# Computed mutation series for a nanobody against a DeoR-like sensor domain

## The covered surface

The surface covered by the binder lay on the C-terminal sensor domain of a DeoR-like transcriptional repressor from Enterobacteriaceae. It combined an oily patch, formed by strands and one face of a helix, with acidic side chains on that helix and a lone arginine nearby. The binder was a nanobody of 113 residues. Structures and effects on binding alike were derived by computation, and none was tested by experiment.

Target sequence: MKRSIAQAAVELVKPGHRIILDSGTTTFEIARMLRQHTDVIAMTNGMNVANALLEAEGVELLMTGGHLRRQSQSFYGDRAEQSLQNYHFDLLFLGVDAIDLDRGEYA

Starting nanobody sequence: QVQLVESGGGLVQPGRSLRLSCAASGYTLSNALVAWYRQAPGKQRELVASITPRDRIYYADSVKGRFTISRDNGKNTVYLQMNSLKPEDTAVYYCNVVFGDYWGQGTQVTVSS

Predicted structure:
């Protein structure tokens, strides 16, 4: 039976977990699959991920600070990085679709 | 002013090893989420490895078992030890402080028979 990367990743999330989600497309799919989860705290820098979690009533949503990059709809910068320094987490979903680095490459 | 400088790239034969370094100035890496990415010509940049502030480590499947990411906080440096190099590993390798959005200029790794 073939499972997607997002499905496999979501199965790691347990009640009581504090997680970090970046703003990638696979991470967005993980967020959509968290709708039925309960007792989860999720931090993200992605507006797309945050929007997907609006309907996830069992997930407490935290947003990083920082500067918005409109093309990726993501927050970056010193304040975004500082959000991680005070956040204990059990799982990090980074780079499940990490190929999208265009934000640092735009002319 | 934050600078990330990658070094250690070069031309090597398949099966050999290289150690890449990412040294930071103007920023302390010990509490940073740091990643190594690579980009081959004509391909999208891909995540290779990452290390969290609490030393949780991730590797892409294509490099797992061959590459090792590590942190030396005394030198404010993150390393990528690359063993058993293959031609498919040929790329420019970039160091990144992920949520700070700081990037180095990259270091070329070429694996050629």
């Amino acid at each position: 039976m073939k499972r997607s990367i997002a499905q496999a990743a979501v199965e790691l999330v347990k009640p009581g977990h504090r997680i970090i989600l970046d703003s990638g497309t696979t991470t967005f799919e993980i967020a959509r699959m968290l709708r039925q989860h309960t007792d989860v705290i999720a931090m993200t820098n992605g507006m797309n991920v945050a929007n997907a979690l609006l309907e996830a009533e069992g997930v407490e949503l935290l947003m990083t600070g920082g500067h918005l990059r409109r093309q990726s709809q993501s927050f970056y910068g010193d304040r975004a990085e500082q959000s991680l320094q005070n956040y204990h987490f059990d799982l990090l979903f980074l780079g499940v679709d990490a190929i999208d680095l265009d934000r640092g490459e735009y002319a | 002013q934050v600078q990330l400088v990658e070094s250690g790239g070069g031309l090597v034969q398949p099966g050999r090893s290289l150690r890449l370094s990412c040294a930071a100035s103007g920023y302390t890496l010990s509490n940073a989420l740091v990643a190594w990415y690579r980009q081959a010509p004509g391909k999208q940049r891909e995540l290779v490895a990452s290390i969290t502030p609490r030393d949780r480590i991730y590797y892409a499947d294509s490099v797992k078992g061959r590459f090792t990411i590590s942190r030396d906080n005394g030198k404010n440096t993150v390393y990528l030890q690359m063993n058993s190099l293959k031609p498919e590993d040929t790329a420019v390798y970039y160091c990144n402080v992920v949520f700070g959005d700081y990037w180095g200029q990259g270091t070329q790794v070429t694996v050629s028979s």

Residues were numbered sequentially along each chain, not by an antibody scheme. In the starting model, F99 of CDR3 sat among the target's I20, N45, A80, E81 and L84. Beside it, D101 paired with the target's R69. L33 of CDR1 lay against L84 and L92 of the target, while T52 and R56 of CDR2 reached F89 and D90.

## CDR2 and the tip of CDR3

The first candidate carried D to V at position 55 (CDR2) and D to G at position 101 (CDR3). Affinity after this pair of mutations was predicted to stand above that of the parent sequence, and the candidate became the new parent. D101 had formed a salt bridge with the target's R69 and touched Y76; G101 kept only a hydrogen bond from its backbone to R69. Position 55 made no steady contact before or after. F99 also lost its contact with A80 and its backbone bond to E81. The contacts therefore do not explain the gain, and the two mutations were not separated.

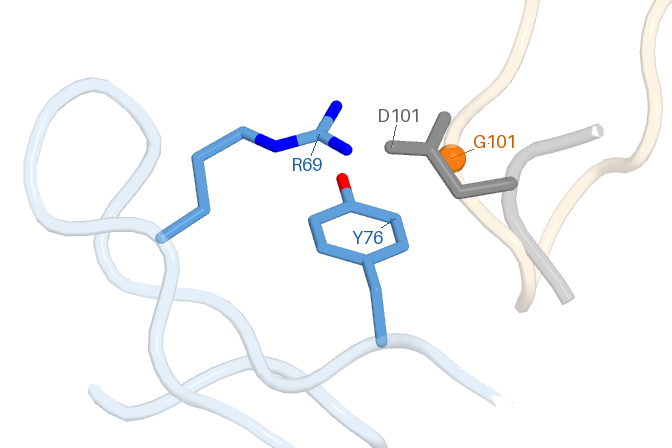
Close-up of D to G at position 101, with the target's R69 and Y76; the old side chain is gray, the new one orange and the target's residues blue. Here and below, any dashes link polar atoms that lie close in one sampled model; the description keeps to bonds found in a majority of the models.

## CDR1 and CDR2 beside the acidic helix

The next candidate combined A to S at position 32, T to R at 52, R to G at 54 and I to N at 57. Its affinity for the target was estimated to be close to that of the parent sequence, which was kept. S32 gained a hydrogen bond to the target's E81, and R52 bonded to the backbone of L84 and Y87 while resting on F89. Against this, G54 lost the bond that R54 had made to the backbone of Q85, and R56 left F89 as the binder shifted. N57, like I57, made only marginal contact. The new polar contacts may simply have offset the lost ones.

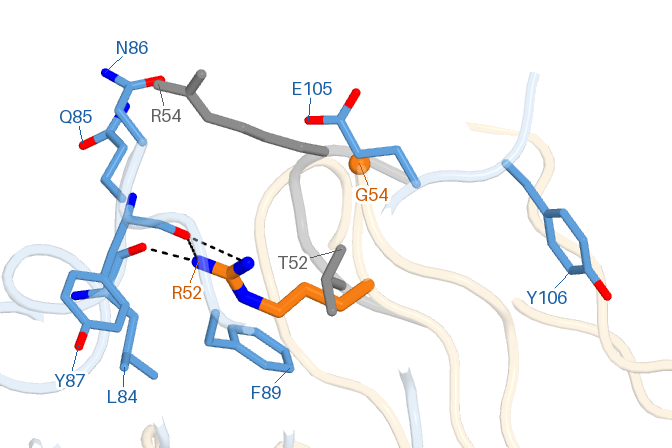
Close-up of T to R at position 52 and R to G at position 54, with the target's L84, Q85, N86, Y87, F89, E105 and Y106.

A to Y at position 32 and R to V at position 54 came next. For this pair, binding to the target was predicted to be lower, and the parent sequence stood. Y32 lay against the target's E81 and Q85, where A32 had made little contact. V54 touched nothing, so the bond from R54 to the backbone of Q85 was gone. The binder shifted, bringing L33 to F89 but costing the backbone bond from G100 to E81. Valine's inability to hydrogen-bond may have contributed, though G54 had shared that loss in a candidate predicted to be level.

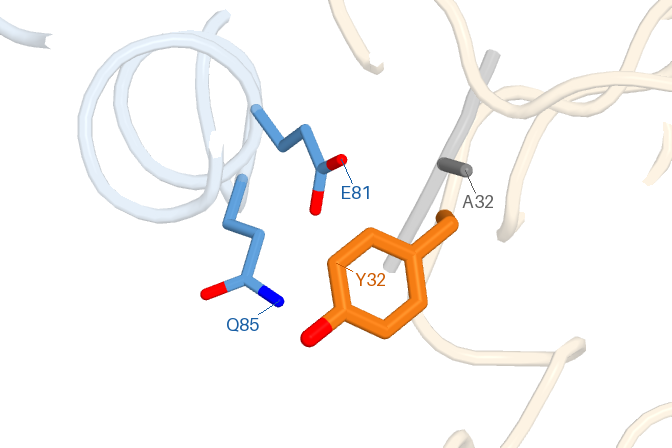
Close-up of A to Y at position 32, with the target's E81 and Q85.

Another candidate paired Y to Q at position 27 with L to F at position 33, both in CDR1. Affinity after these mutations was predicted to stand below that of the parent sequence, which was retained. Q27 preserved the hydrogen bond to the target's E81. F33 exchanged L92 for L84 and L101, and the binder moved, with R56 leaving F89 and G100 losing its backbone bond to E81. The larger phenylalanine may have fitted less well than leucine, but neither mutation was isolated.

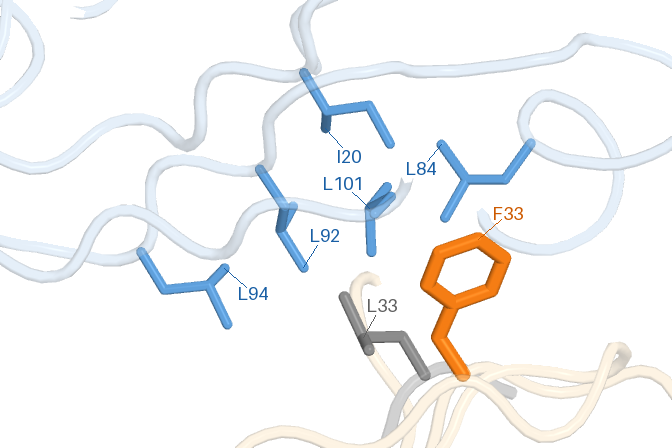
Close-up of L to F at position 33, with the target's I20, L84, L92, L94 and L101.

N to R at position 31 and A to S at position 32 were then combined. The variant's affinity for the target was estimated to be higher than that of the parent sequence, and it became the new parent. R31 made only light contact with E81, Q85 and Y106 of the target, whereas S32 formed a hydrogen bond to E81. L47 of the framework gained contact with A98, while G100 lost its backbone bond to E81. A positive charge and a small polar group near acidic E81 offer a plausible reason for the gain.

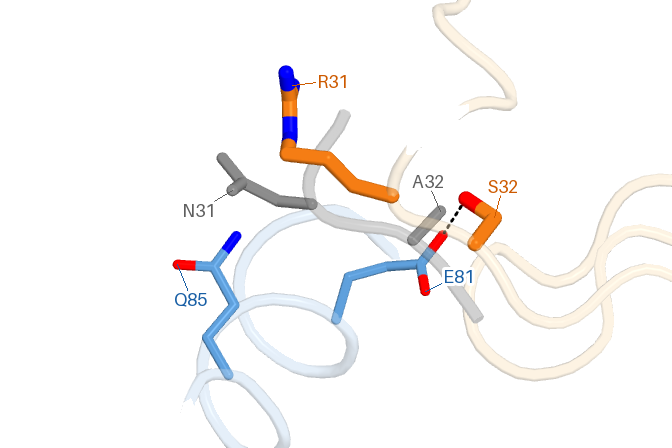
Close-up of N to R at position 31 and A to S at position 32, with the target's E81 and Q85.

## Charge and polarity across the three loops

Four mutations followed together: Y to D at position 27, L to R at 33, R to E at 56 and G to D at 101. For this set, binding to the target was predicted to be far lower, and the parent sequence was kept. D27 lost the hydrogen bond to the target's E81. R33 left L92, L94 and Y106 for F89 and the backbone of Y87. E56 exchanged D102 for a hydrogen bond to H88, and D101 formed a salt bridge with R69. The binder shifted, and S32 lost its bond to E81. Putting charge at position 33, which had faced oily residues, was probably costly, though the four effects cannot be divided.

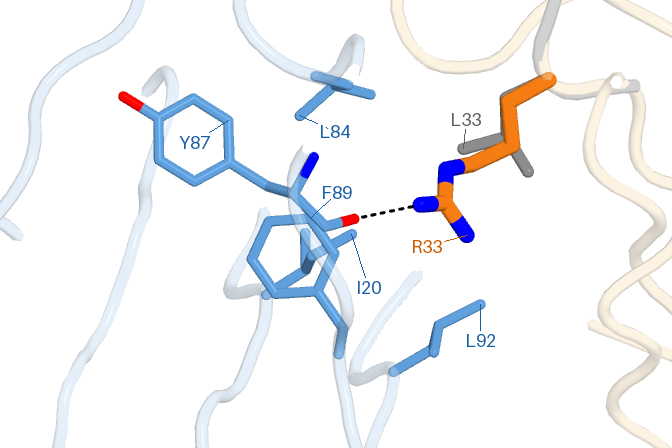
Close-up of L to R at position 33, with the old binder laid onto the new pose and the target's I20, L84, Y87, F89 and L92.

R to N at position 54 and Y to H at position 58, both in CDR2, formed the next candidate. Affinity after these mutations was predicted to stand level with that of the parent sequence, which did not change. R54 had paired with the target's E105 and bonded to the backbone of A107. N54 instead bonded to the backbone of E105, and its own backbone joined that of Y106. H58 moved the bond made by Y58 from the backbone of D97 to that of I99. The replacement hydrogen bonds may have made up for the lost salt bridge.

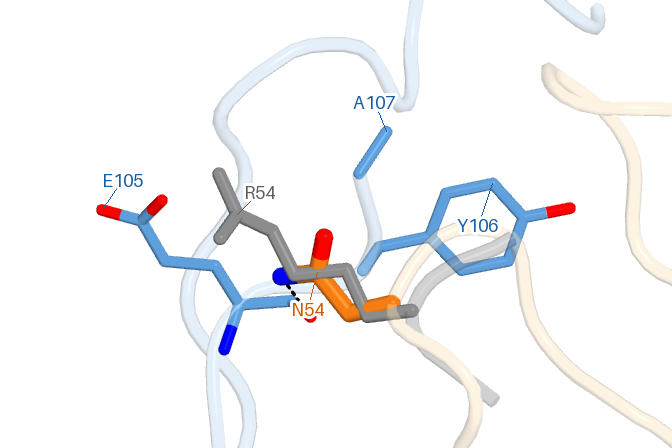
Close-up of R to N at position 54, with the target's E105, Y106 and A107.

The candidate after that carried R to P at position 56 and I to N at position 57. Its affinity for the target was estimated to be lower than that of the parent sequence, which remained in place. P56 lost the contact of R56 with the target's D102 and found no other; position 57 was without steady contact in both models. The binder shifted, with L33 leaving Y106 while V55 reached F89. The lost arginine contact may have mattered, but the pair leaves this unresolved.

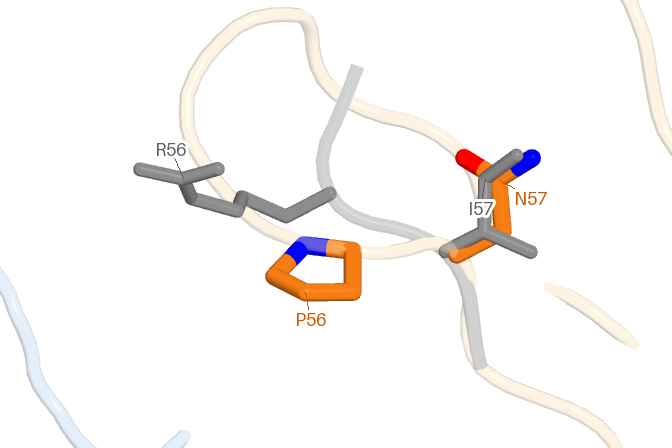
Close-up of R to P at position 56 and I to N at position 57, with the old binder laid onto the new pose and no target residue close enough to be drawn.

L to K at position 33, Y to A at 58, F to H at 99 and G to A at 101 were tried together. For this set, binding to the target was predicted to be far lower, and the parent sequence stood. In the parent, L33 touched L92, L94 and Y106 of the target, Y58 met D97 and A98, and F99 lay near L84 and Y106. G101 held R69 through its backbone. The candidate's own placement was too uncertain for its contacts to be read. More polar side chains at positions 33 and 99 probably suited the oily surroundings poorly.

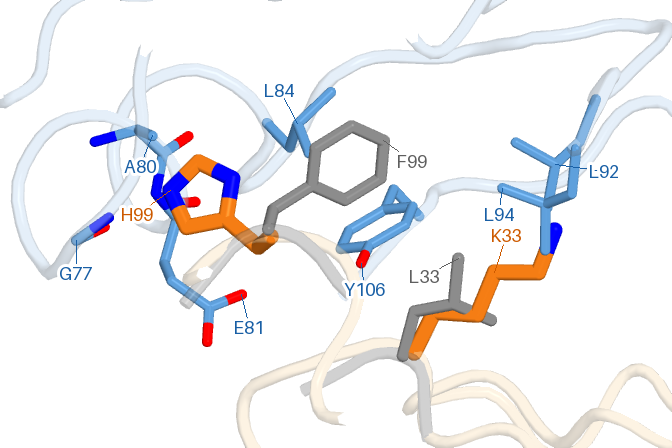
Close-up of F to H at position 99 and L to K at position 33, laid onto the earlier design's pose, with the target's G77, A80, E81, L84, L92, L94 and Y106.

Y to K at position 27 was next joined with Y to S at position 58. Affinity after these mutations was predicted to stand below that of the parent sequence, which was kept. K27 formed salt bridges with the target's D78 and E81, replacing a single hydrogen bond to E81. S58, however, lost every steady contact that Y58 had made with D97 and A98. F99 also moved from Y106 towards I20 and T64. The added charge pairing apparently did not repay the loss of the aromatic ring at position 58.

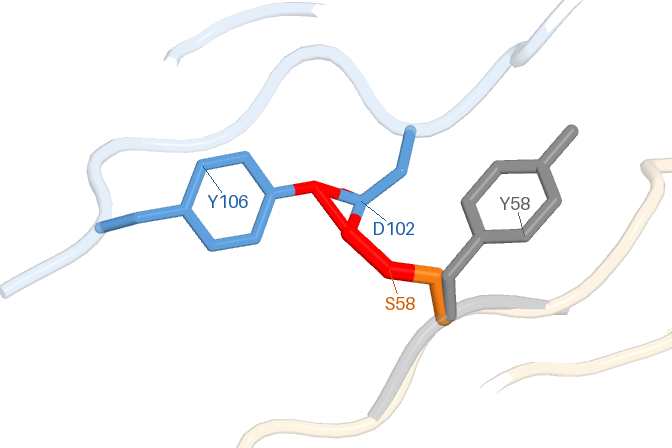
Close-up of Y to S at position 58, with the old binder laid onto the new pose and the target's D102 and Y106.

## CDR2 over the neighbouring strands

Four CDR2 mutations were then combined: T to W at position 52, R to N at 54, R to P at 56 and Y to F at 58. The variant's affinity for the target was estimated to be far higher than that of the parent sequence, and it became the new parent. W52 covered I20 and L84 of the target, where T52 had made slight contact. P56 met L101, R103, G104 and Y106, and F58 rested on I99. N54 gave up the salt bridge of R54 with E105, and L33 lost L94 and Y106. The large aromatic surface of W52 over oily residues is a likely contributor, but no single mutation can be credited.

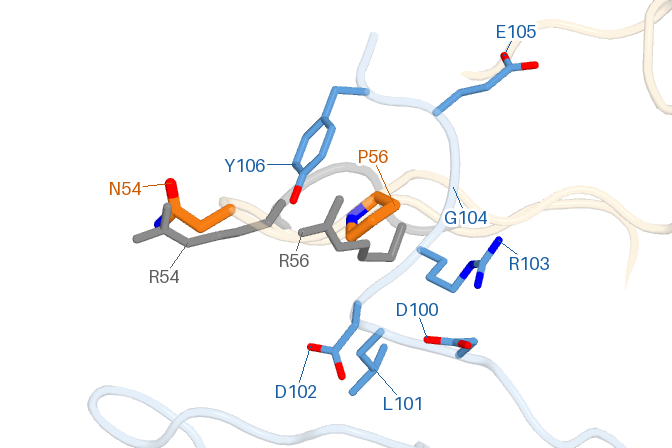
Close-up of R to P at position 56 and R to N at position 54, with the target's D100, L101, D102, R103, G104, E105 and Y106.

## The loops around the oily patch

Y to L at position 27 and G to D at position 101 were tested together on this parent. For the pair, binding to the target was predicted to be far lower, and the parent sequence was retained. L27 lost both the hydrogen bond and the side-chain contact with the target's E81. D101 regained the salt bridge with R69 and touched Y76. As the binder shifted, P56 left L101 and R103. Leucine cannot hydrogen-bond through its side chain, which may be part of the reason.

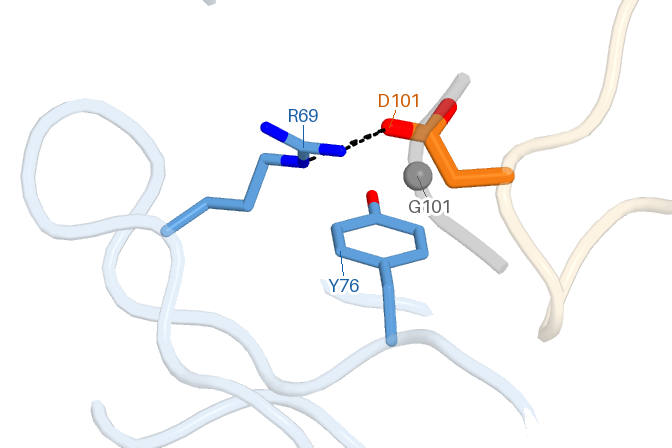
Close-up of G to D at position 101, with the target's R69 and Y76.

I to F at position 57 was combined with F to Y at position 99. Affinity after these mutations was predicted to stand far below that of the parent sequence, which was kept. F57 lost the backbone pairing with the target's E105 and the contact with A107. Y99 stayed near N45 and L84 but left I20 and L92, and P56 again lost L101 and R103. The extra hydroxyl of tyrosine may have been unwelcome among oily residues, though the change at position 57 could also have contributed.

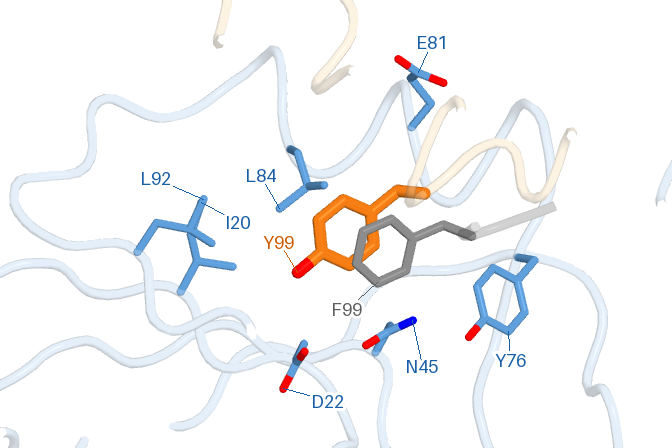
Close-up of F to Y at position 99, with the target's I20, D22, N45, Y76, E81, L84 and L92.

L to I at position 29 and V to I at position 34, both in CDR1, formed the next candidate. Its affinity for the target was estimated to be higher than that of the parent sequence, and it became the new parent. Neither position touched the target before or after. Elsewhere, Y27 added a bond to the backbone of D78 and W52 reached L101, while P56 exchanged L101, G104 and Y106 for D102. These mixed changes do not clearly explain the gain.

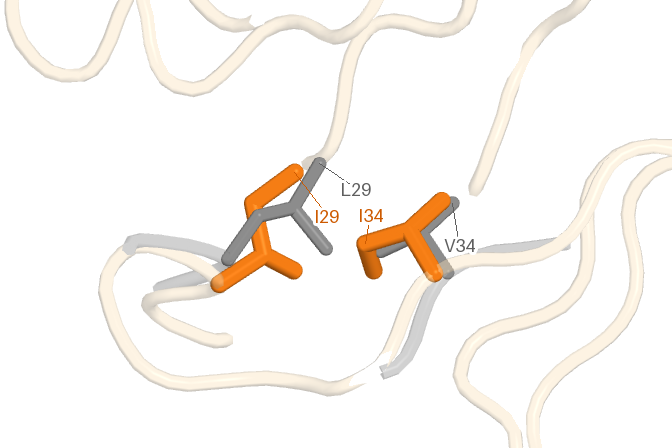
Close-up of L to I at position 29 and V to I at position 34, with no target residue close enough to be drawn.

P to I at position 56 was then paired with F to E at position 99. For this candidate, binding to the target was predicted to be far lower, and the parent sequence stood. In the parent, P56 touched D102 and R103 of the target, and F99 sat among I20, N45, L84 and L92. The candidate's placement was too uncertain to describe new contacts. A negative charge in place of the phenylalanine ring was probably a poor match for this oily site.

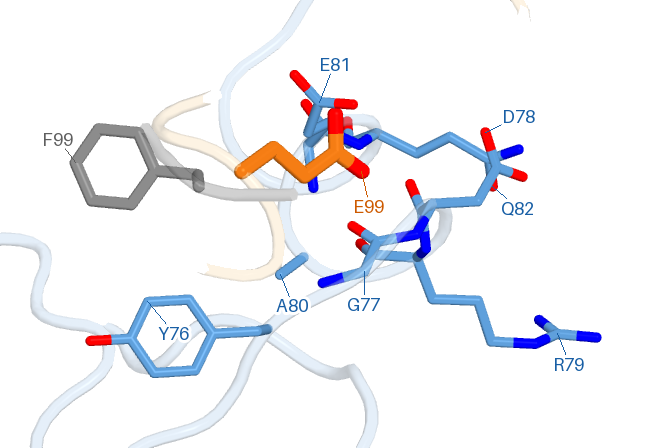
Close-up of F to E at position 99, laid onto the earlier design's pose, with the target's Y76, G77, D78, R79, A80, E81 and Q82.

W to G at position 52 was combined with G to D at position 101. Affinity after these mutations was predicted to stand far below that of the parent sequence, which was not replaced. G52 lost all contact with I20, L84 and L101 of the target. D101 again formed its salt bridge with R69, but the binder shifted and Y27 lost its bonds to E81 and to the backbone of D78. Removing the tryptophan's large nonpolar surface was probably harmful, although D101 was present too.

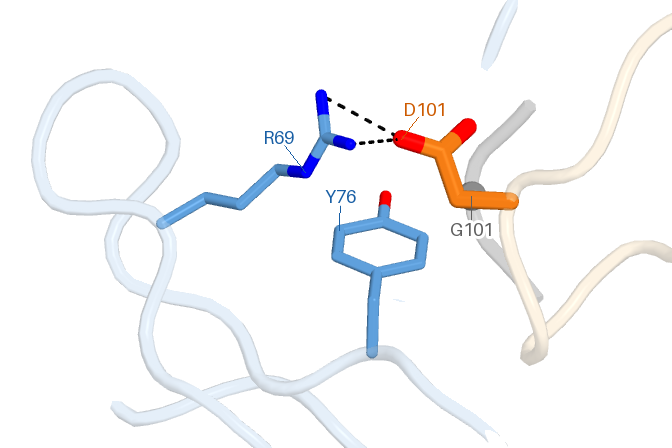
Close-up of G to D at position 101, with the target's R69 and Y76.

## The final interface and what the target favored

The best design overall was the candidate with I29 and I34, which also carried V55, G101, R31, S32, W52, N54, P56 and F58 from earlier parents. Its affinity was predicted to be far above that of the starting nanobody.

Final nanobody sequence: QVQLVESGGGLVQPGRSLRLSCAASGYTISRSLIAWYRQAPGKQRELVASIWPNVPIFYADSVKGRFTISRDNGKNTVYLQMNSLKPEDTAVYYCNVVFGGYWGQGTQVTVSS

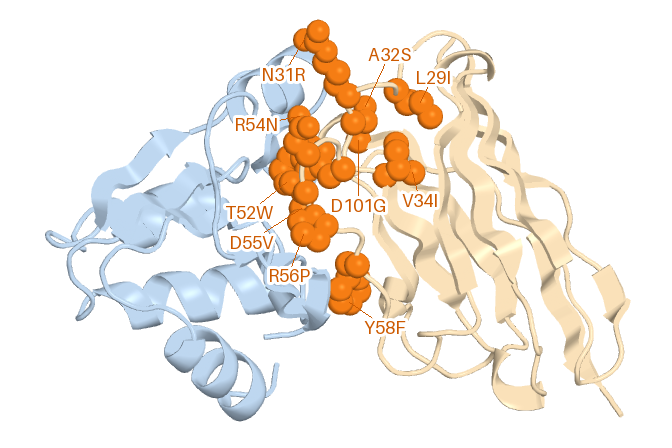
The whole final complex, with the target in pale blue, the binder in pale orange and the side chains that differ from the start as orange spheres.

The predictions favored a binder that filled the oily patch with nonpolar side chains and met the acidic helix with polar ones. Position 99 appeared to need phenylalanine: tyrosine, histidine and glutamate all appeared in candidates predicted to be far worse, though never alone. Tryptophan at position 52 suited I20, L84 and L101 of the target. Leucine was the best choice seen at position 33, where lysine and arginine were best avoided.

Near the target's E81, tyrosine at position 27 and serine at position 32 supplied hydrogen bonds, and arginine at position 31 added a positive charge nearby. Aspartate and leucine at position 27 lost the contact with E81. Lysine kept it, but in a candidate also weakened at position 58. There, an aromatic side chain looked preferable to serine or alanine.

Glycine was favored at position 101. Aspartate paired with R69 each time it returned, yet every such candidate was predicted to be far worse, always with other mutations present. A visible salt bridge was therefore no guarantee of a better prediction. Proline at position 56 depended on its setting: it accompanied a loss beside N57 and a large gain beside W52, N54 and F58. The contributions of positions 29, 34 and 55 remained unexplained by contacts.